Designing a minibinder for a Bacillota NUDIX hydrolase

This site poses a problem of mixed chemistry. On the target, a NUDIX hydrolase from Bacillota, aromatic rings lie among charged and polar side chains, spread across strands and loops. A binder has to cover the rings without burying the polar groups unpartnered. The structures and binding effects described here may be plausible, but all are computed and none is measured.

Target sequence: MKEISAGGVVFNSKKILLLRKFNGGWVLPKGHVKKGEKYSETALREVKEESGINAKLGQYIDSIEYQYFNFRKMKKSHKTVHWFTMYSTDMEFIPLEEEGFNEARYVETEKALKFLIHNNEKTIIKKAIELIGEGEQ

Starting binder, 68 residues: GKLQLEFNPTEKEIREGPEVFVVHMFAEAIQAGKPLPMDLLEALSPADKKKFQEKMAIVMKAMEEAAQ

Predicted structure:
Amino acid sequence: MKEISAGGVVFNSKKILLLRKFNGGWVLPKGHVKKGEKYSETALREVKEESGINAKLGQYIDSIEYQYFNFRKMKKSHKTVHWFTMYSTDMEFIPLEEEGFNEARYVETEKALKFLIHNNEKTIIKKAIELIGEGEQ
Amino acid sequence: GKLQLEFNPTEKEIREGPEVFVVHMFAEAIQAGKPLPMDLLEALSPADKKKFQEKMAIVMKAMEEAAQ
């Protein structure tokens, strides 16, 4: 029961797109890879679906593999998430309420590191910042 | 390390399975070392409190195993 997902670190200048869950937690946009999709296609699609934001693909960051508790199944599951940097100037947020997201917001990087509820997503943010700093040369 | 808790319920899911939502909120509070949301538990029906107890035991066992 291995789940494969892809997601995005979407930069708007020095801010990062975060989603707020109905229960109050802040997360990065991600979702399951569909049959026949490249990971980058999934990442862009999920950003658009969950936030309403149209983004341009940047670089592959890394993959993160972890176990989590699946409350719908009441058991442990295993997930791999492939992460990409992205860029956008779009400010027309449409959070996907049907999937439990009630807000989308660009958040300054230091605040994003405090707001995110998952440590692996904080790690991905730090890696993304390193990548774009190298790209400024 | 800690077992990651991922649950992004819709409003419908919360209405139809309020005990699962409360189990999730308890598990998050326990991992964060924060006060337990006893008001959420107290608001459950007697039947849903029983379901909460059963499901909470499952989650607690998984969290304890992961903490080793």

In the starting model, the binder's opening loop, Leu3 to Asn8, runs along the target's Tyr66 to Arg72. Binder helix 1 reaches target Arg72, helix 2 meets Phe71, and helix 4 covers Phe69, Met74 and Lys76. Each trial alters the working design, meaning the best one so far, and is compared with it.

1. Does binding rise with glycine in place of the binder's Lys55? Prediction: No, it stays about flat. Lys55, in helix 4, rests against the target's Met74. Glycine has no side chain and only grazes that methionine, and the binder's Ile58 loses its own contact with it. This patch apparently contributes little. The working design keeps Lys55.

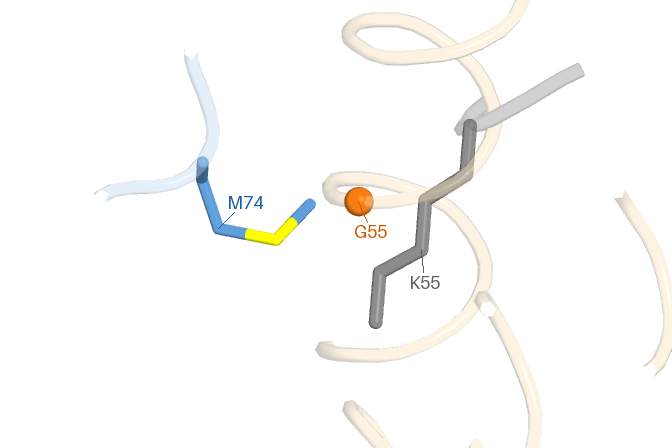
Glycine in place of Lys55 beside target Met74, with the old side chain gray, the new residue orange and the target blue, as in all the close-ups. The close-ups each come from a single predicted structure, whose polar contacts are dashed; the text counts only contacts that most of the models share.

2. Does the variant with lysine in place of Glu28 hold the target more tightly? Prediction: Seemingly not; its grip loosens. Glu28, in binder helix 2, only brushes the target's Lys21 and Asn23, and lysine finds no lasting partner. Such faint contacts explain little, though a positive charge near target Lys21 may be less welcome than a negative one. Glu28 stays.

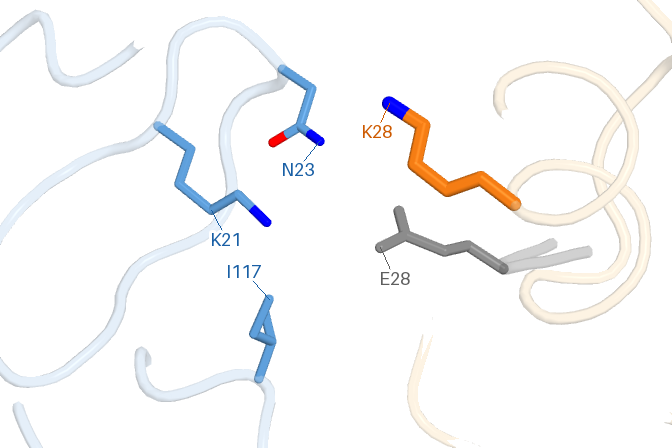
Lysine in place of Glu28, with target Lys21, Asn23 and Ile117.

3. Would you expect threonine in place of Asn8 to destabilise the complex? Prediction: No, the complex is likely stabilised. In the binder's opening loop, Asn8 touches target Phe101 and makes a backbone hydrogen bond to Arg72. Threonine keeps both and adds contact with target Lys21 and Gly100, although binder Glu6 stops leaning on Tyr66. Its compact, methyl-bearing side chain probably fits this partly nonpolar nook better than an amide does. Thr8 joins the working design.

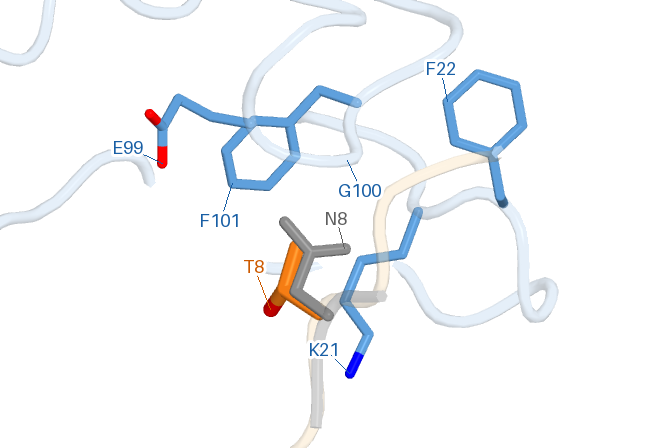
Threonine in place of Asn8, with target Lys21, Phe22, Glu99, Gly100 and Phe101.

4. Does glycine in place of Glu6 make this a weaker binder? Prediction: Yes, much weaker. From the opening loop, Glu6 forms salt bridges with the target's Lys30 and Lys79, hydrogen-bonds to Tyr66 and lies against Tyr68. Glycine merely skims Phe69 and Phe71. Binder Thr8 gains a hydrogen bond to target Lys21 but leaves Phe101, while Gln4 and Phe7 lose hydrogen bonds to target Asn120 and Lys21 respectively. The carboxylate seems to anchor the surrounding loop, and Glu6 is retained.

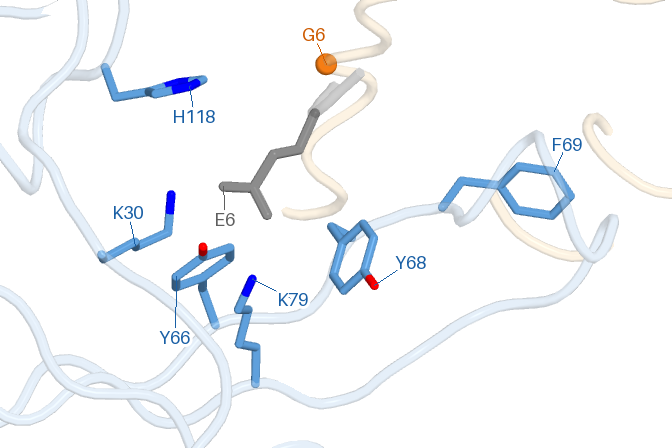
Glycine in place of Glu6, with target Lys30, Tyr66, Tyr68, Phe69, Lys79 and His118.

5. Is the variant with aspartate in place of Thr8 better, worse or the same at binding the target? Prediction: Far worse. Aspartate forms a salt bridge with target Lys21 but gives up threonine's fit against Gly100 and Phe101 and its backbone bond to Arg72. The binder shifts, and its Leu5 takes over from Leu3 against target Gln67, Tyr68 and Phe69. One new ion pair apparently cannot pay for a loop that slips out of register. Thr8 remains.

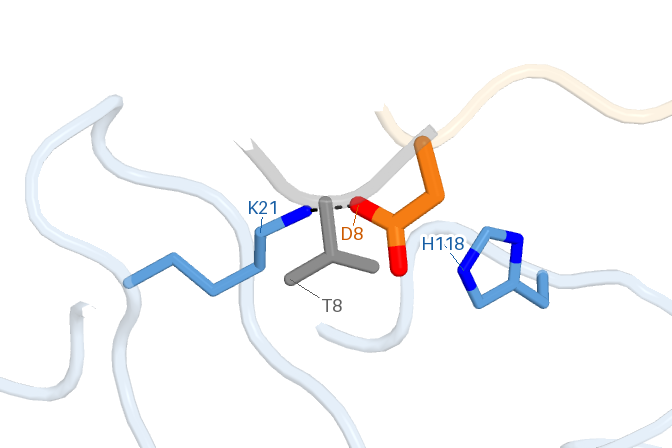
Aspartate in place of Thr8, with the old binder overlaid on the new pose and target Lys21 and His118 drawn.

6. Does binding rise with arginine in place of Leu3? Prediction: No, it falls steeply. Near the start of the binder's loop, Leu3 nestles among target Gln67, Tyr68, Phe69 and Lys76. The arginine variant cannot be placed reliably on the target, so its contacts are unknown. A plausible reading is that a hydrophobic side chain suits these rings, while a positive charge sits badly beside Lys76. The working design keeps Leu3.

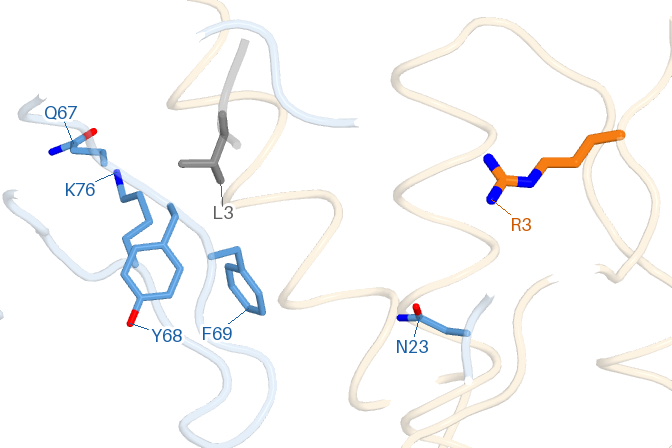
Arginine in place of Leu3, overlaid on the earlier pose, with target Asn23, Gln67, Tyr68, Phe69 and Lys76.

7. Does the variant with threonine in place of Met25 hold the target more tightly? Prediction: Seemingly yes. In the working design, Met25 of helix 2 only grazes target Asn23, and threonine makes no persistent contact at all. The gains appear elsewhere: binder Glu6 settles against target Tyr66 again and adds a hydrogen bond between its backbone and that of Phe69. The benefit is probably indirect, with the shorter side chain perhaps letting the loop seat better. Thr25 is carried forward.

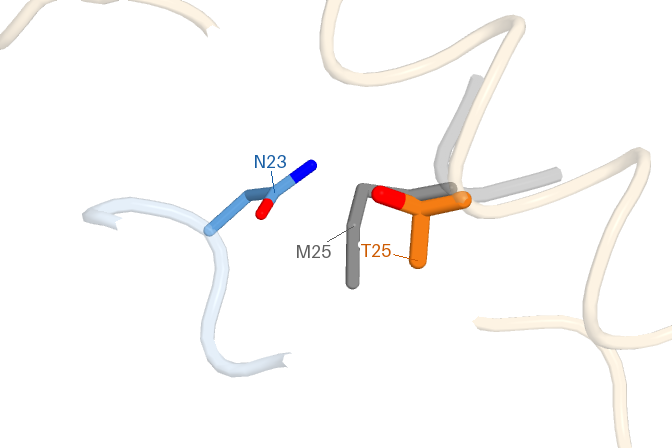
Threonine in place of Met25, with target Asn23.

8. Would you expect proline in place of Glu11, together with glutamine in place of Phe21, to destabilise the complex? Prediction: No, the complex is likely stabilised. At the start of binder helix 1, proline lies against target Phe22, as the glutamate does. In helix 2, glutamine reduces Phe21's contact with target Asn23 to a light touch. Binder Glu13 gains contact with target Arg72, while Glu6 loses its backbone bond to Phe69 and Val59 leaves Phe71. Proline often suits a helix's first turn and pairs well with aromatic rings, but neither swap can be credited alone. Both enter the working design.

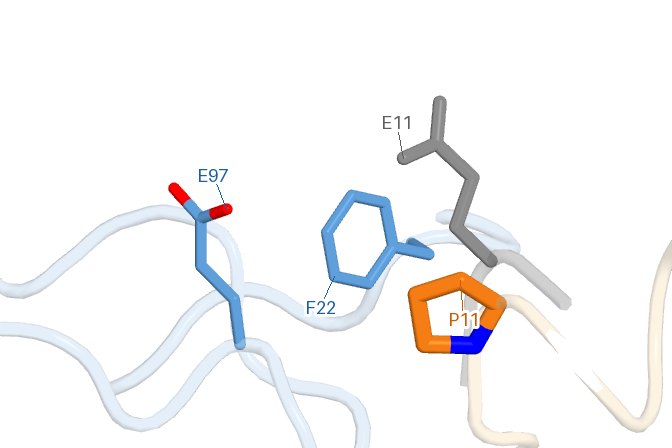
Proline in place of Glu11, with target Phe22 and Glu97.

9. Do arginine in place of Glu6 and histidine in place of Phe7 make this a weaker binder? Prediction: Yes, far weaker. In the working design's loop, Glu6 pairs with target Lys30 and Lys79, while Phe7 covers Phe71 and makes backbone hydrogen bonds to Lys21 and Asn23. The variant has no dependable bound arrangement. Arginine would bring a positive charge to two lysines, and histidine would offer a smaller, more polar ring, so either could be responsible. Neither swap is kept.

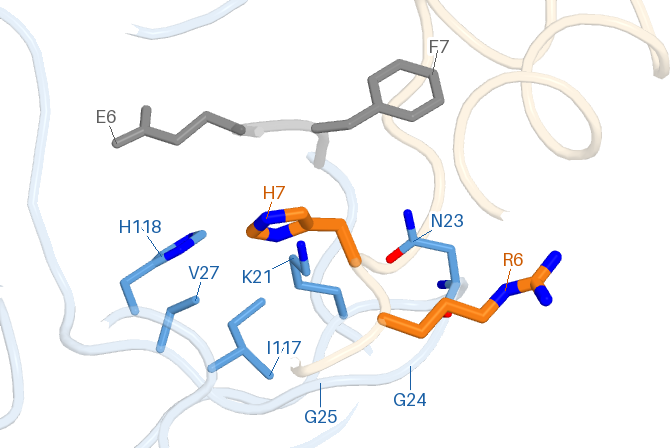
Arginine and histidine in place of Glu6 and Phe7, overlaid on the earlier pose, with target Lys21, Asn23, Gly24, Gly25, Val27, Ile117 and His118.

10. Is the variant with isoleucine in place of Gln4 and methionine in place of Val20 better, worse or the same? Prediction: Much worse. The loop's Gln4 touches target Tyr66, Tyr68 and His118, hydrogen-bonds to Asn120, and pairs its backbone with Gln67 and Phe69. Val20, in helix 2, meets target Phe71. Neither replacement keeps a stable contact, and as the binder moves, its Glu13 and Ile14 come away from target Arg72 and Phe22. Losing the glutamine's amide or crowding Phe71 could each contribute. Both swaps are dropped.

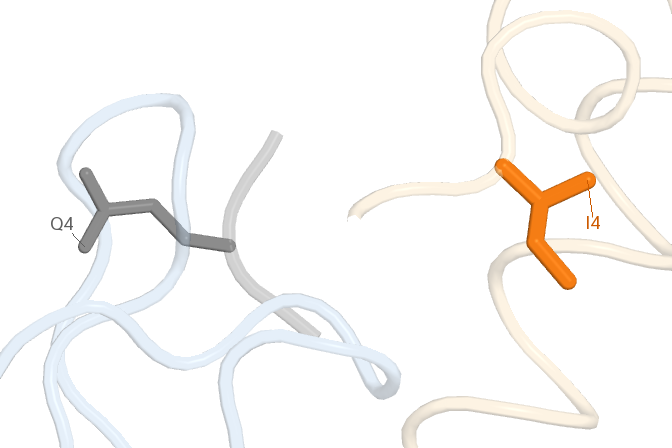
Isoleucine in place of Gln4, with the old binder overlaid on the new pose and no target residue near enough to draw.

11. Does binding rise with lysine in place of Pro11 and glutamine in place of Thr25? Prediction: No, it falls sharply. Lysine lacks proline's contact with target Phe22, and the neighbouring binder residue Thr10 parts from target Glu99. Position 25 has no regular target partner as either threonine or glutamine. The lost contacts point toward the start of helix 1, but position 25 can apparently act indirectly, so the cause stays open. Pro11 and Thr25 remain.

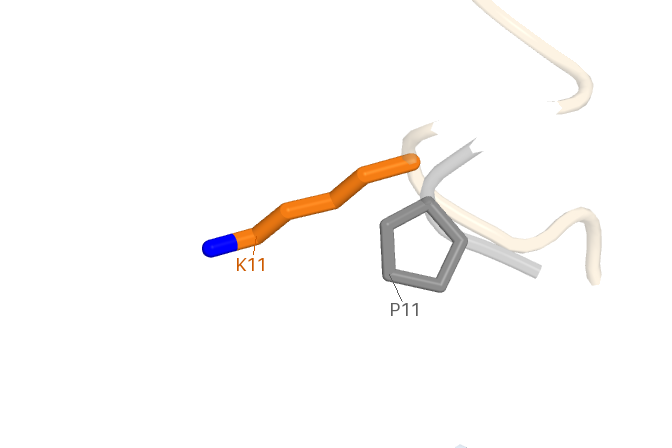
Lysine in place of Pro11, with the old binder overlaid on the new pose and no target residue within drawing range.

12. Does the variant with isoleucine in place of Val59 and tyrosine in place of Glu65 hold the target more tightly? Prediction: Seemingly not; its grip loosens greatly. Both positions lie in binder helix 4, where Val59 touches target Phe69 and Glu65 forms a salt bridge with Lys76. The variant's position on the target is uncertain. Tyrosine cannot supply the negative charge, and isoleucine's extra carbon may crowd Phe69, but the two effects cannot be separated. The working design is unchanged.

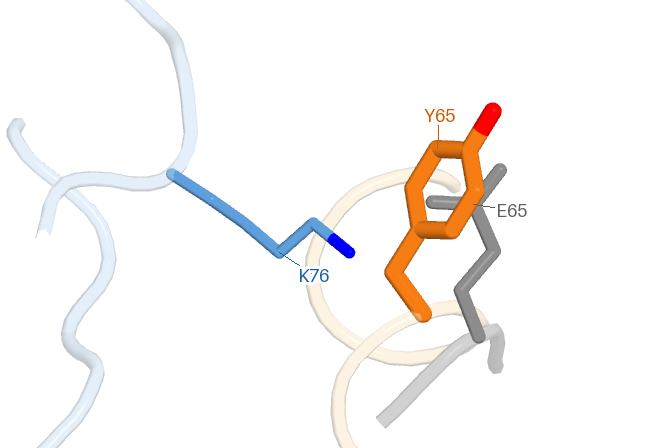
Tyrosine in place of Glu65, overlaid on the earlier pose, with target Lys76.

13. Would you expect glutamine in place of Phe7 to destabilise the complex? Prediction: Yes, it is likely to be strongly destabilised. Phe7 lays its ring against target Phe71 while its backbone bonds to Lys21 and Asn23. With glutamine, no trustworthy docking emerges. Since glutamine could in principle make the same backbone bonds, the large nonpolar ring is probably what holds this part of the loop in position. Phe7 stays.

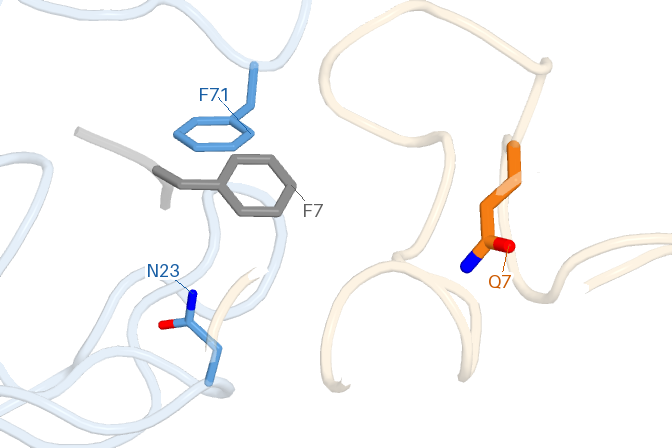
Glutamine in place of Phe7, overlaid on the earlier pose, with target Asn23 and Phe71.

14. Does phenylalanine in place of Pro9 make this a weaker binder? Prediction: Yes, much weaker. Pro9 sits against target Asn23, just before binder helix 1, and the variant cannot be positioned with confidence. Proline restricts the backbone and may preshape the loop, whereas phenylalanine frees it and adds bulk that may not fit. Pro9 is retained.

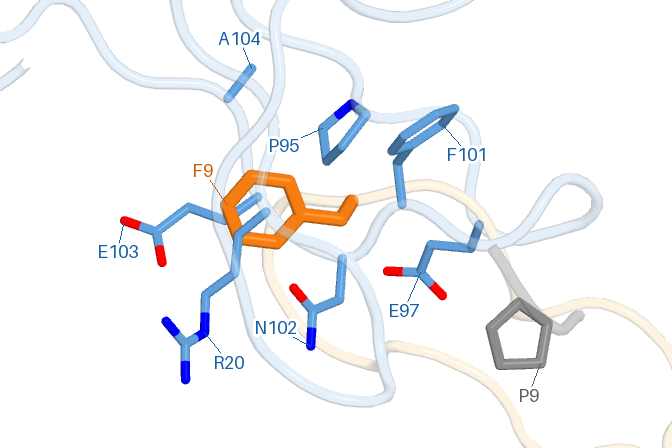
Phenylalanine in place of Pro9, overlaid on the earlier pose, with target Arg20, Pro95, Glu97, Phe101, Asn102, Glu103 and Ala104.

15. Is the variant with leucine in place of Glu6 better, worse or the same? Prediction: Far worse. Leucine still lies against target Tyr66 and Tyr68 and also reaches His118, but the salt bridges to Lys30 and Lys79 and the hydrogen bond to Tyr66 disappear. Binder Gln4 also loses hold of target His118 and Asn120. Taken with the glycine and arginine variants, this suggests that the spot needs a negative charge, and that covering its rings is not enough. Glu6 stays.

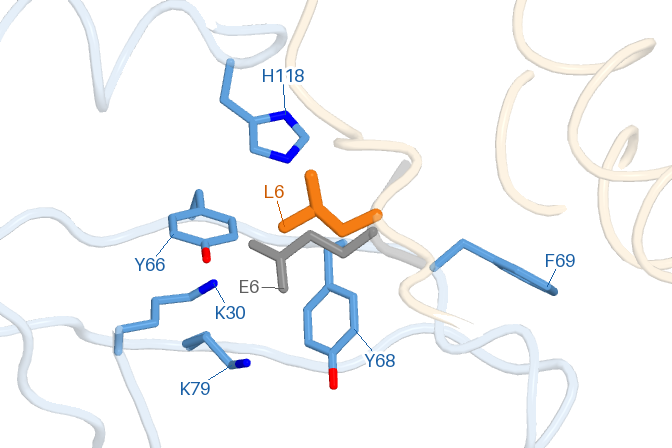
Leucine in place of Glu6, with target Lys30, Tyr66, Tyr68, Phe69, Lys79 and His118.

16. Does binding rise with aspartate in place of Thr8, now that the working design carries Pro11, Gln21 and Thr25? Prediction: No, it again falls steeply. Threonine's contacts with target Lys21, Gly100, Phe101 and Arg72 give way this time to a binder with no reliable placement. A carboxylate is costly to strip of water, which may be why it suits this nook poorly in both settings. Thr8 remains.

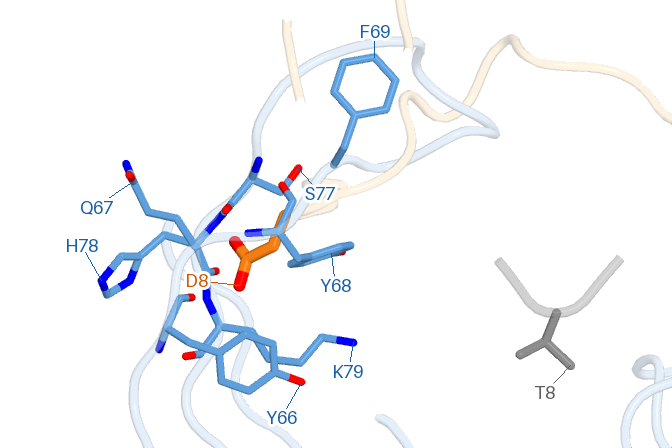
Aspartate in place of Thr8, overlaid on the earlier pose, with target Tyr66, Gln67, Tyr68, Phe69, Ser77, His78 and Lys79.

17. Does the variant with proline in place of Gln4 hold the target more tightly? Prediction: Seemingly not; its grip is far looser. Gln4 pairs its backbone with target Gln67 and Phe69, as a neighbouring strand would, and hydrogen-bonds to Asn120. The proline variant yields no convincing complex. Proline has no backbone NH to donate, which probably disrupts the pairing, and like the isoleucine tried earlier it lacks a side-chain amide. The working design keeps Gln4.

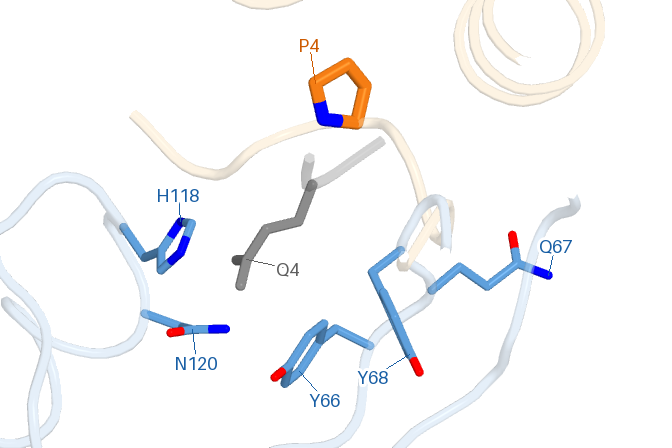
Proline in place of Gln4, overlaid on the earlier pose, with target Tyr66, Gln67, Tyr68, His118 and Asn120.

18. Would you expect phenylalanine in place of Glu13 to destabilise the complex? Prediction: Yes, and probably severely. Glu13, in binder helix 1, lies along target Arg72 and forms a salt bridge with it. With phenylalanine, the binding arrangement is unresolved. An aromatic ring can stack on arginine, but here it seems a poor substitute for the opposite charge. Glu13 is kept.

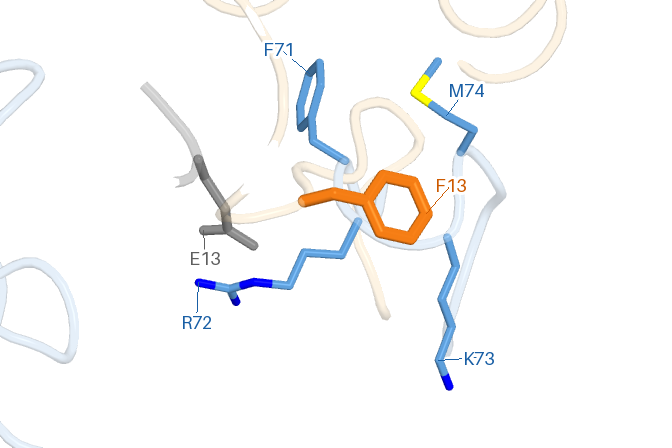
Phenylalanine in place of Glu13, overlaid on the earlier pose, with target Phe71, Arg72, Lys73 and Met74.

The best design overall is the one from trial 8, with threonine in place of Asn8, proline in place of Glu11, glutamine in place of Phe21 and threonine in place of Met25. It is predicted to bind far better than the starting design, and its interface is modelled with confidence.

Final binder: GKLQLEFTPTPKEIREGPEVQVVHTFAEAIQAGKPLPMDLLEALSPADKKKFQEKMAIVMKAMEEAAQ

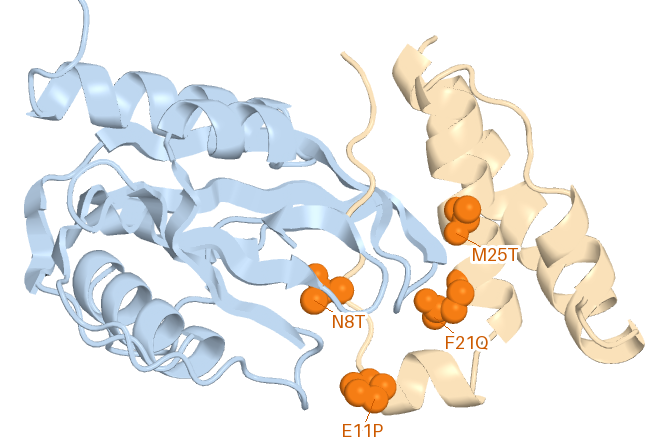
The whole final complex, with the target pale blue, the binder pale orange and the side chains that differ from the start as orange spheres.

What does this target want from a binder? The predictions favor an extended loop that carries much of the interface, with a distinct chemistry at each step. They favor hydrophobic Leu3 against target Tyr68 and Phe69, Gln4 with its backbone free to pair and a hydrogen bond to Asn120, and acidic Glu6 between target Lys30 and Lys79. Next come aromatic Phe7 on target Phe71, small uncharged Thr8 beside Phe101, and rigid Pro9 by Asn23.

In the helices, the predictions favor acidic Glu13 facing target Arg72 and threonine over methionine at binder position 25. Pro11 by target Phe22, Gln21, Val20 on Phe71, Val59 on Phe69 and Glu65 opposite Lys76 are supported only by paired swaps, while the Lys55 side chain appears dispensable. The predictions weigh against positive charge at binder positions 3, 6 and 28, aspartate at 8, proline at 4, glutamine at 7 and phenylalanine at 9, and against trading the acids at 6 and 13 for nonpolar side chains.